User: I have two sequences to work from, a target and a nanobody (VHH) meant to bind it.
Target, prefoldin subunit beta from Archaea: MTEELPPQLQHQILQLQQIQQQLELLTIRRRQLEGELKETERAISELEKLEPNTVVYKFIGAILAQVNKDKLVEELKDKKETLEMQIKVVQRQEERTRSQLKELRDKIQQALAKRGSKVAG
Starting binder: QVQLVESGGGLVQAGGSLRLSCAASRSILSNYVVGWYRQAPGKQRELVADIDSDGNTFYADSVKGRFTIARDNAKNTAYLQMNSLKPEDTAVYYCNATALYSPSGSLWGQGTQVTVSS

Structure prediction before any mutation:
């Protein structure tokens, strides 16, 4: 036996699947940003342990170029700040998406429960 | 390439209003959160408000009820309406667009000065 759901409920179930996908992508994005932040923090920490005159290098595309250590630390601290802001933006979006997901699940469950109690009229 | 240009800053008396604009050189992308940040001298940059592509908004507690963020996708522009301004709102205001799903992710404008005199 195949029982067809009302078109409105079918649409809501498709919306639920879409929101679940969006949440997964946001979680992946946040974790990517957190990984970049951790690597940036590690680089800052290691550079700050070096003697003032230590030669350091940076990749510029395919080229490895000598750079000033203090300027590199400053650049990495700016990158860290930007990553922290990006992480907060993605985190807020994750929280909103989780709330939307919960609300839609509750609506679908309620609609399924009402379907069994409707009176033919 | 997307560039963000802020405008609408200036000097205003306390209690006054300003409307900031952030114009994008191309469509503000559908997966971007557009936000306003501010930085007073000697302080860290702080979030003021942002708006996602669906129109959902967030506001810092210090500006709730006074500031309204909006976006107009047809004009590739985001707006910050600032009412009931206080001297504490004095700062450089920056527009930001942050991608939710792309590693290249975040664009900043050059900033516009807002000064609120007592």
């Amino acid at each position: 036996m195949t029982e067809e759901l009302p078109p409105q409920l079918q649409h809501q179930i498709l919306q639920l699947q879409q929101i679940q996908q969006q949440l997964e992508l946001l979680t992946i994005r946040r974790r990517q940003l957190e990984g970049e932040l951790k690597e940036t923090e590690r680089a800052i920490s290691e550079l700050e342990k070096l003697e003032p005159n230590t030669v350091v290098y940076k990749f510029i595309g395919a080229i490895l170029a000598q750079v000033n250590k203090d300027k590199l630390v400053e650049e990495l601290k700016d990158k860290k700040e930007t990553l922290e802001m990006q992480i907060k933006v993605v985190q807020r979006q994750e929280e909103r998406t989780r709330s939307q997901l919960k609300e839609l699940r509750d609506k679908i469950q309620q609609a399924l429960a009402k379907r069994g109690s409707k009176v033919a009229g | 390439q997307v560039q963000l240009v802020e405008s609408g800053g200036g000097l205003v008396q306390a209690g006054g209003s300003l409307r900031l604009s952030c114009a994008a050189s191309r469509s503000i992308l559908s997966n971007y959160v557009v936000g306003w940040y501010r930085q007073a001298p000697g302080k860290q940059r702080e979030l003021v408000a942002d708006i996602d592509s669906d129109g959902n908004t967030f506001y810092a507690d210090s500006v709730k009820g006074r500031f309204t963020i909006a976006r107009d996708n047809a004009k590739n522009t985001a707006y910050l309406q600032m009412n009931s301004l206080k001297p504490e709102d004095t700062a450089v205001y920056y527009c930001n667009a942050t991608a939710l799903y792309s590693p290249s992710g975040s664009l900043w404008g050059q900033g516009t000065q807002v000064t609120v005199s007592s």
Where do they meet?

Advisor: Prefoldin is a chaperone that holds unfolded proteins in long coiled coils, and the nanobody sits against helical parts of this subunit. Residues are numbered sequentially along each chain, not by an antibody scheme. On the target, the starting contacts include R29, M85, V89, R92, Q93 and R96, a mix of greasy and positively charged side chains. On the binder, V33 (CDR1) rests on V89, and Y37 and W108 (framework) rest on M85. In CDR2, D50 forms a salt bridge with R92, D52 hydrogen-bonds to Q93, N56 lies against R96 and F58 against R92. In CDR3, T98 touches V89, L100 touches L26 and Q93, Y101 touches L25 and L26, and the backbone of S102 hydrogen-bonds to R29.

User: How far can I trust the effects you describe?

Advisor: Nobody has measured binding here: the structures and the effects alike come from a structure prediction model. Whether any of these designs really binds is unknown.

User: Take the first round, N56T in CDR2. What does it do?

Advisor: N56 lies against the target's R96. The substitution is computed to be unfavorable, so the starting design stays the reference. T56 still touches R96 and even gains a hydrogen bond to it, while the backbones of R45 and S104 pick up bonds to E81 and R29. The contacts therefore don't explain the loss.

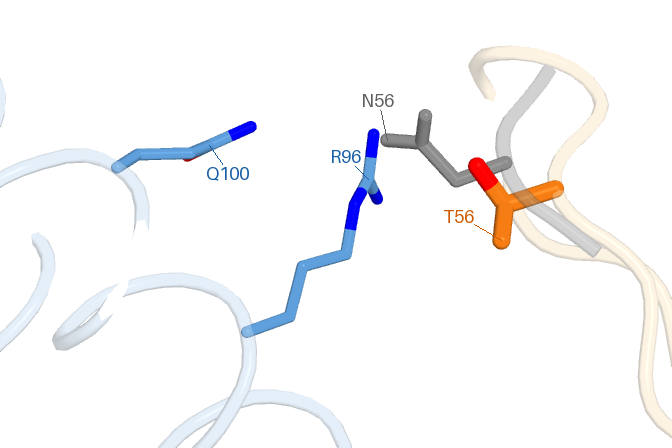
Close-up of N56T near the target's R96 and Q100, with the old side chain in gray, the new one in orange and target residues in blue. Dashes in these pictures mark polar contacts in a single prediction; the description keeps to bonds found in a majority of the models.

User: Next is S102G, in CDR3. What was S102 doing?

Advisor: Its backbone, not its side chain, hydrogen-bonds to the target's R29. Predicted affinity is essentially unchanged with glycine, and the reference stays. G102 keeps the same backbone bond, and L47 now touches R92. Since the bond never relied on the serine side chain, removing that side chain probably costs little.

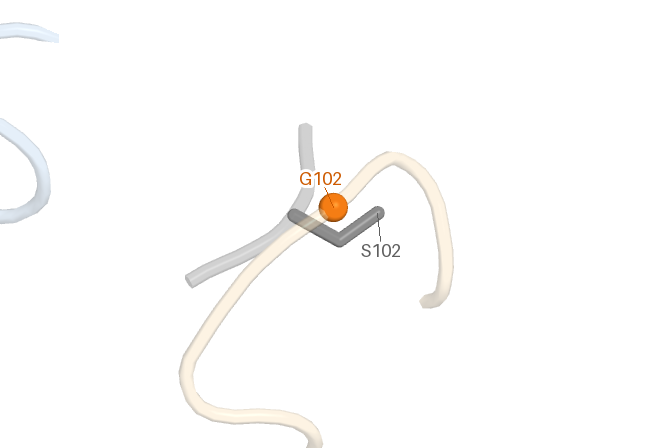
Close-up of S102G, where no target residue is close enough to be drawn.

User: And three at once, F58L + Y101Q + S102T?

Advisor: In the reference, F58 covers R92, Y101 touches L25 and L26, and S102 offers its backbone to R29. Together, the three substitutions are predicted to impair binding severely, so they are dropped. The model no longer places the binder reliably, which leaves no new contacts to read. Two aromatic rings are lost at once, a plausible cause, but this round cannot say which substitution matters most.

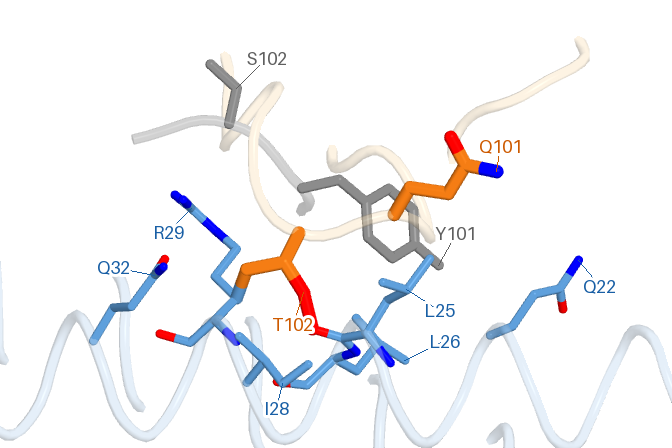
Close-up of Y101Q and S102T near the target's Q22, L25, L26, I28, R29 and Q32.

User: Position 102 again, now S102D. Does a negative charge change the picture?

Advisor: The starting point is the same backbone bond to R29. S102D is predicted neither to boost nor to diminish binding noticeably, and the reference is kept. The binder does shift, though: D102 has no steady contact with the target, V33 moves from V89 to R96, and D52 trades its hydrogen bond to Q93 for contact with R96. As with glycine, the side chain at 102 seems to matter little.

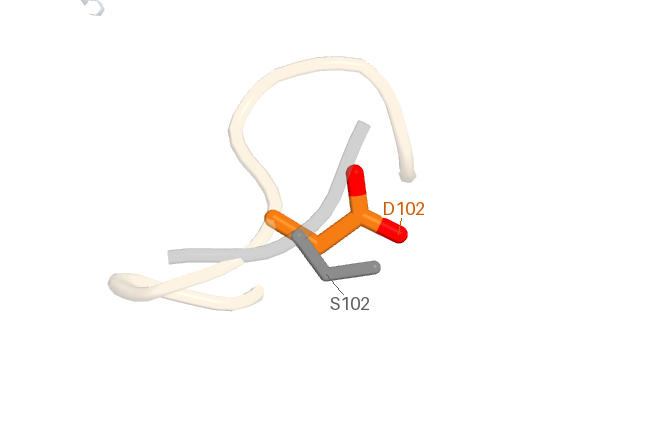
Close-up of S102D, with the old binder laid onto the new pose and no target residue close enough to be drawn.

User: What about T98L, earlier in CDR3?

Advisor: T98 is a small, partly polar residue resting on V89. This substitution is predicted to improve binding, and it becomes the new reference. L98 reaches both V89 and Q86. Q44 also gains contact with E81, while W108 loses M85. The likely reason is that leucine's larger, greasier side chain suits this patch better than threonine's.

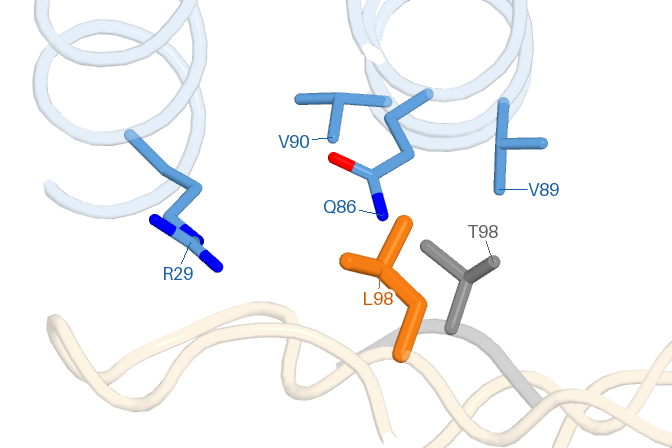
Close-up of T98L near the target's R29, Q86, V89 and V90.

User: With L98 in place, consider D50V in CDR2. What is at stake?

Advisor: D50 makes a salt bridge with the target's R92. The model computes D50V to be strongly unfavorable, so the reference keeps its aspartate. No dependable pose remains to inspect. Valine carries no charge and cannot pair with the arginine, which is probably the problem.

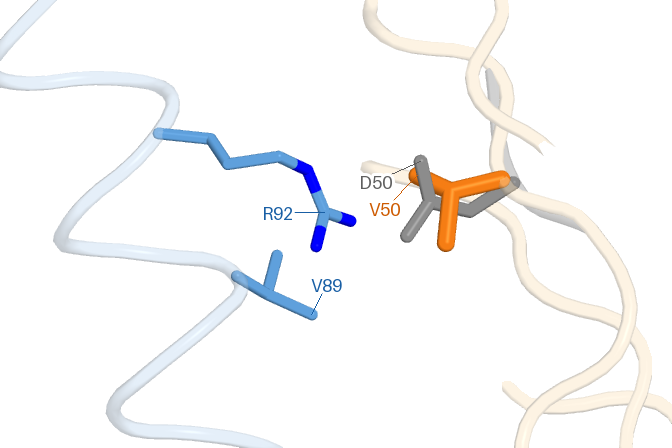
Close-up of D50V near the target's V89 and R92, with the variant laid onto the earlier design's pose.

User: Then S106Q, late in CDR3?

Advisor: In the current reference, S106 hydrogen-bonds to Q86. The longer side chain is predicted to stabilize the complex, and S106Q is carried forward. Q106 now hydrogen-bonds to T82 and lies against T82 and M85. The binder also shifts: R45 forms a salt bridge with E81, L98 reaches M85, and the backbone of A99 bonds to Q86, while Q44 lets go of E81 and D52 loses a salt bridge with R96. Glutamine's extra length, with its polar end, may be what lets it use both T82 and M85.

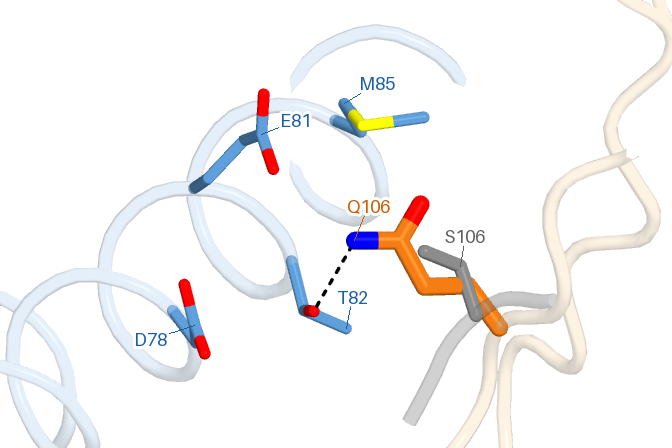
Close-up of S106Q near the target's D78, E81, T82 and M85, with the old binder laid onto the new pose.

User: Back to position 50, with D50G.

Advisor: D50 still holds its salt bridge with R92 in the new reference. Predicted affinity decreases sharply with glycine, and the substitution is rejected. Again the model finds no trustworthy placement. Glycine, like valine, leaves R92 without a charged partner.

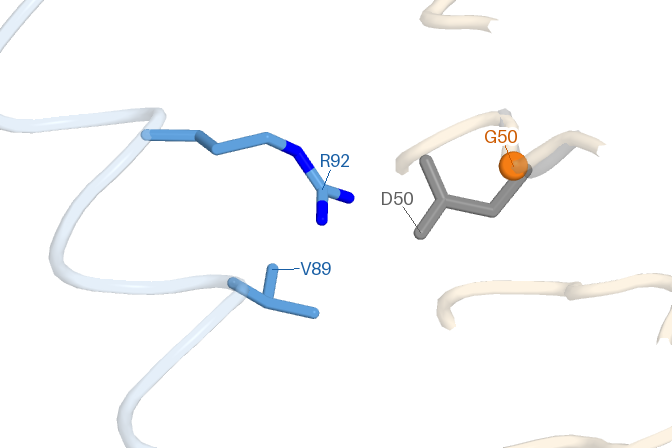
Close-up of D50G near the target's V89 and R92, with the variant laid onto the earlier design's pose.

User: Could L98R work, given the polar residues nearby?

Advisor: L98 now lies against M85 and Q86. L98R is predicted to destabilize the complex severely, so leucine stays in the reference. The binding pose is lost from the model. A positive charge is likely a poor match for greasy M85, on a surface that already carries several arginines.

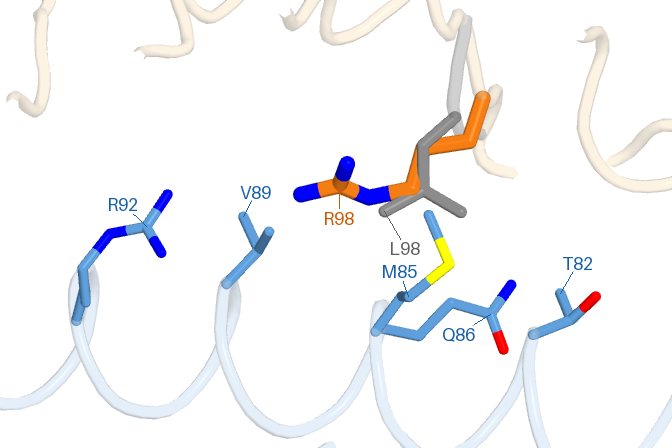
Close-up of L98R near the target's T82, M85, Q86, V89 and R92, with the variant laid onto the earlier design's pose.

User: And N56W, a much bigger side chain in CDR2?

Advisor: N56 rests on R96. Putting tryptophan there leaves predicted affinity about where it was, so the reference does not change. W56 still covers R96, and D52 regains its salt bridge with that same arginine. Neither the added bulk nor the regained salt bridge brings a predicted gain.

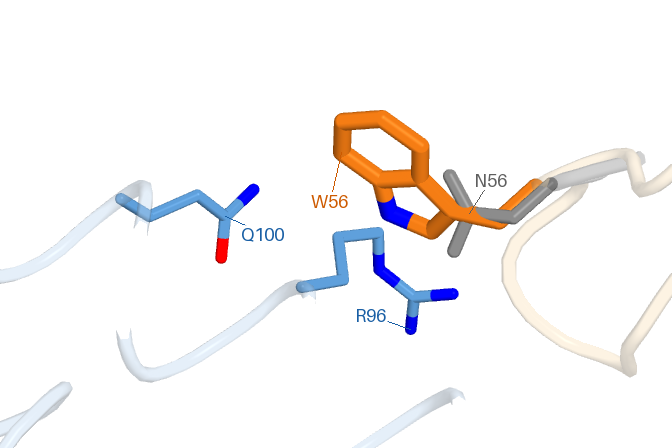
Close-up of N56W near the target's R96 and Q100.

User: How does D50P + D52Q + A99V fare?

Advisor: D50 pairs with R92, D52 makes only slight contact with Q93 and R96, and the backbone of A99 hydrogen-bonds to Q86. The combination is computed to be highly unfavorable and goes no further. The pose cannot be relied on, so no contacts can be compared. Losing the charge at 50 would fit the earlier rounds there, but the shares of D52Q and A99V remain unknown.

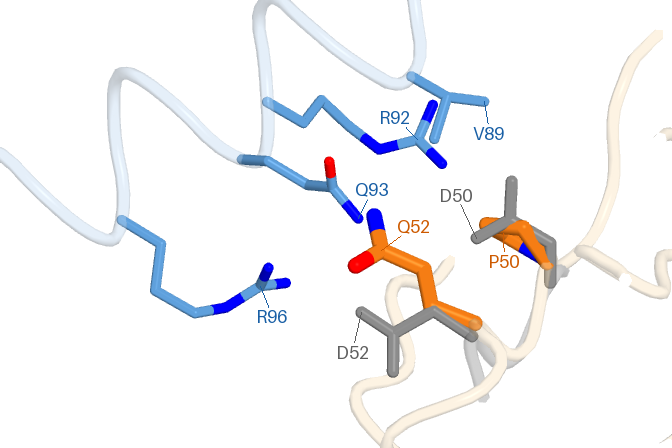
Close-up of D50P and D52Q near the target's V89, R92, Q93 and R96, with the variant laid onto the earlier design's pose.

User: Now L100W, in the middle of CDR3.

Advisor: L100 touches Q86, V89 and V90, and its backbone hydrogen-bonds to R29. The swap is predicted to diminish binding drastically, and the reference keeps L100. The model loses its confident placement of the binder. Tryptophan is greasy too, so size is the likelier trouble: it may be too bulky for the space leucine fills.

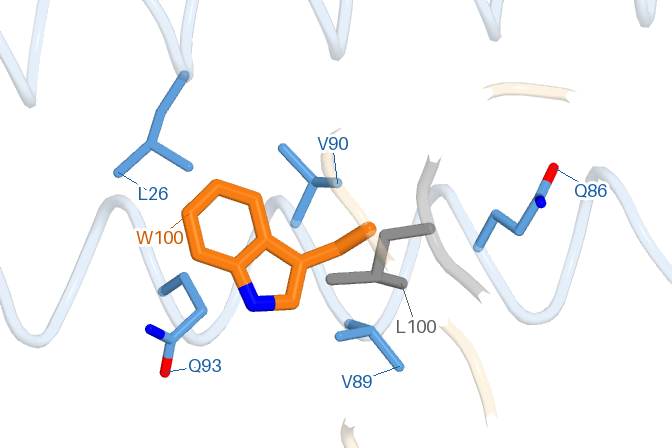
Close-up of L100W near the target's L26, Q86, V89, V90 and Q93.

User: What if position 50 stays small and polar, as in D50S?

Advisor: The contact at stake is once more the salt bridge with R92. D50S is predicted to impair binding badly, and the reference stands. No reliable pose comes out. Serine is polar but uncharged, which suggests that polarity alone does not replace the negative charge.

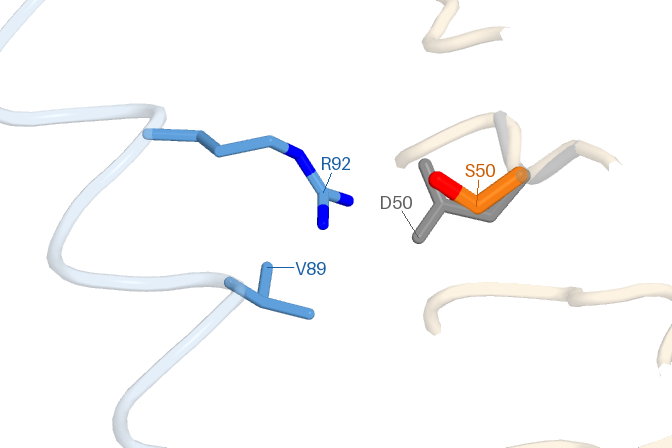
Close-up of D50S near the target's V89 and R92, with the variant laid onto the earlier design's pose.

User: And L98G, which removes the side chain at 98?

Advisor: L98 supplies greasy contact with M85 and Q86. Taking it away is computed to be very unfavorable, so L98 is retained. The complex is no longer modelled with confidence. Glycine has no side chain to cover those residues, and that is the probable reason.

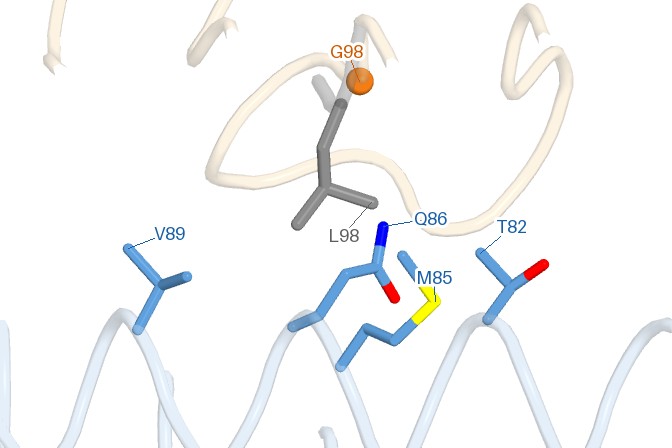
Close-up of L98G near the target's T82, M85, Q86 and V89, with the variant laid onto the earlier design's pose.

User: Next, N56Y + Y101L + Q106N together?

Advisor: N56 lies against R96, Y101 against R29, and Q106 bonds to T82 while touching T82 and M85. As a set, these substitutions are predicted to boost binding, and the set becomes the reference. Y56 keeps R96 and adds a hydrogen bond to Q100, L101 has only slight contact with R29, and N106 preserves all of Q106's contacts. D52 also regains its salt bridge with R96. The new bond from Y56 may help, but no round isolates any of the three.

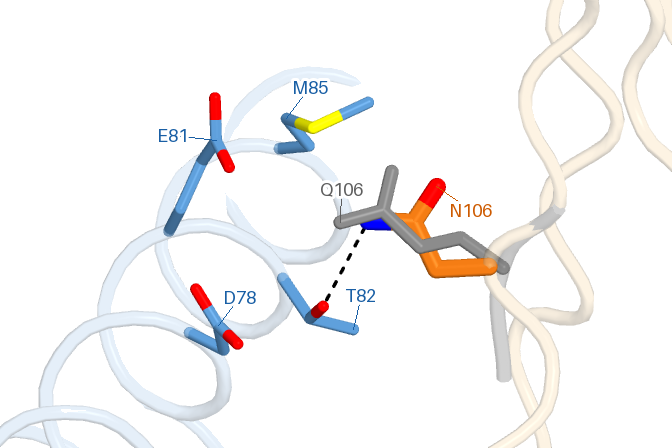
Close-up of Q106N near the target's D78, E81, T82 and M85.

User: And F58Y, which adds just a hydroxyl to the ring?

Advisor: F58 covers R92. Predicted affinity decreases, so phenylalanine remains in the reference. Y58 still covers R92, but other contacts are lost: R45 with E81, L98 with M85, and the A99 backbone with Q86. L98 and L100 pick up V89, L26 and Q93 instead. Those losses may account for the result, though why one hydroxyl would cause them is unclear.

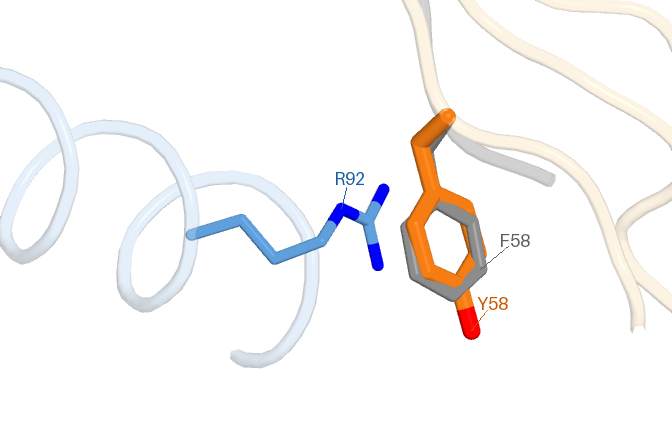
Close-up of F58Y near the target's R92.

User: Which design comes out on top?

Advisor: The best is the reference from the N56Y + Y101L + Q106N round, which also carries T98L. Its predicted affinity is far higher than the starting design's, and its interface is modelled with confidence.
Final binder: QVQLVESGGGLVQAGGSLRLSCAASRSILSNYVVGWYRQAPGKQRELVADIDSDGYTFYADSVKGRFTIARDNAKNTAYLQMNSLKPEDTAVYYCNALALLSPSGNLWGQGTQVTVSS

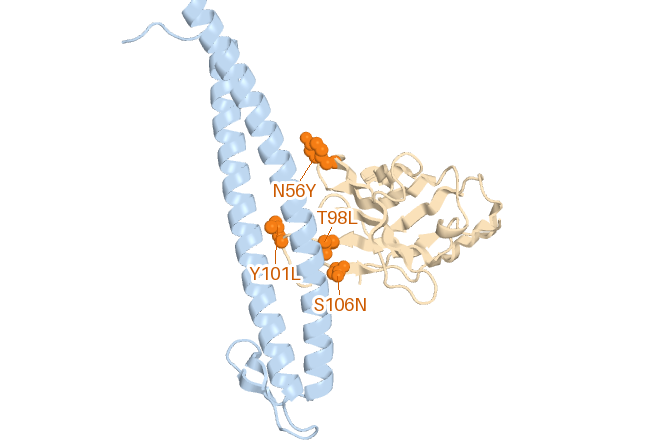
The whole final complex, with the target in pale blue, the binder in pale orange and the side chains that differ from the start as orange spheres.

User: So what does this target want from a binder?

Advisor: The predictions favor a negative charge facing its arginines and greasy side chains of the right size over M85 and V89.

Position 50 is the clearest case. Aspartate pairs with R92, and valine, glycine and serine each fail there on their own. D52 pairs with R96 in the final model, so an acid is sensible there too, though it was never tested alone.

In CDR3, position 98 wants leucine: threonine is predicted to be weaker, and arginine and glycine fail. Position 100 also wants leucine, and tryptophan should be avoided. Position 106 favors a polar side chain long enough to reach T82 and M85. Glutamine improves on serine, and asparagine keeps the same contacts, but its own effect is not isolated.

In CDR2, keep phenylalanine at 58 over R92, since tyrosine is predicted to be worse. At 56, tyrosine looks promising over R96 and Q100, but only as part of a set; threonine is unfavorable and tryptophan neutral. Position 101 is unresolved, because it only ever changed in company. Position 102 tolerates glycine or aspartate, so its side chain is a poor place to look for gains.

Above all, avoid removing the charge at 50 or the greasy contact at 98, and be wary of adding bulk at 100. A new hydrogen bond is no guarantee either: N56T gains one and is still predicted to bind less well.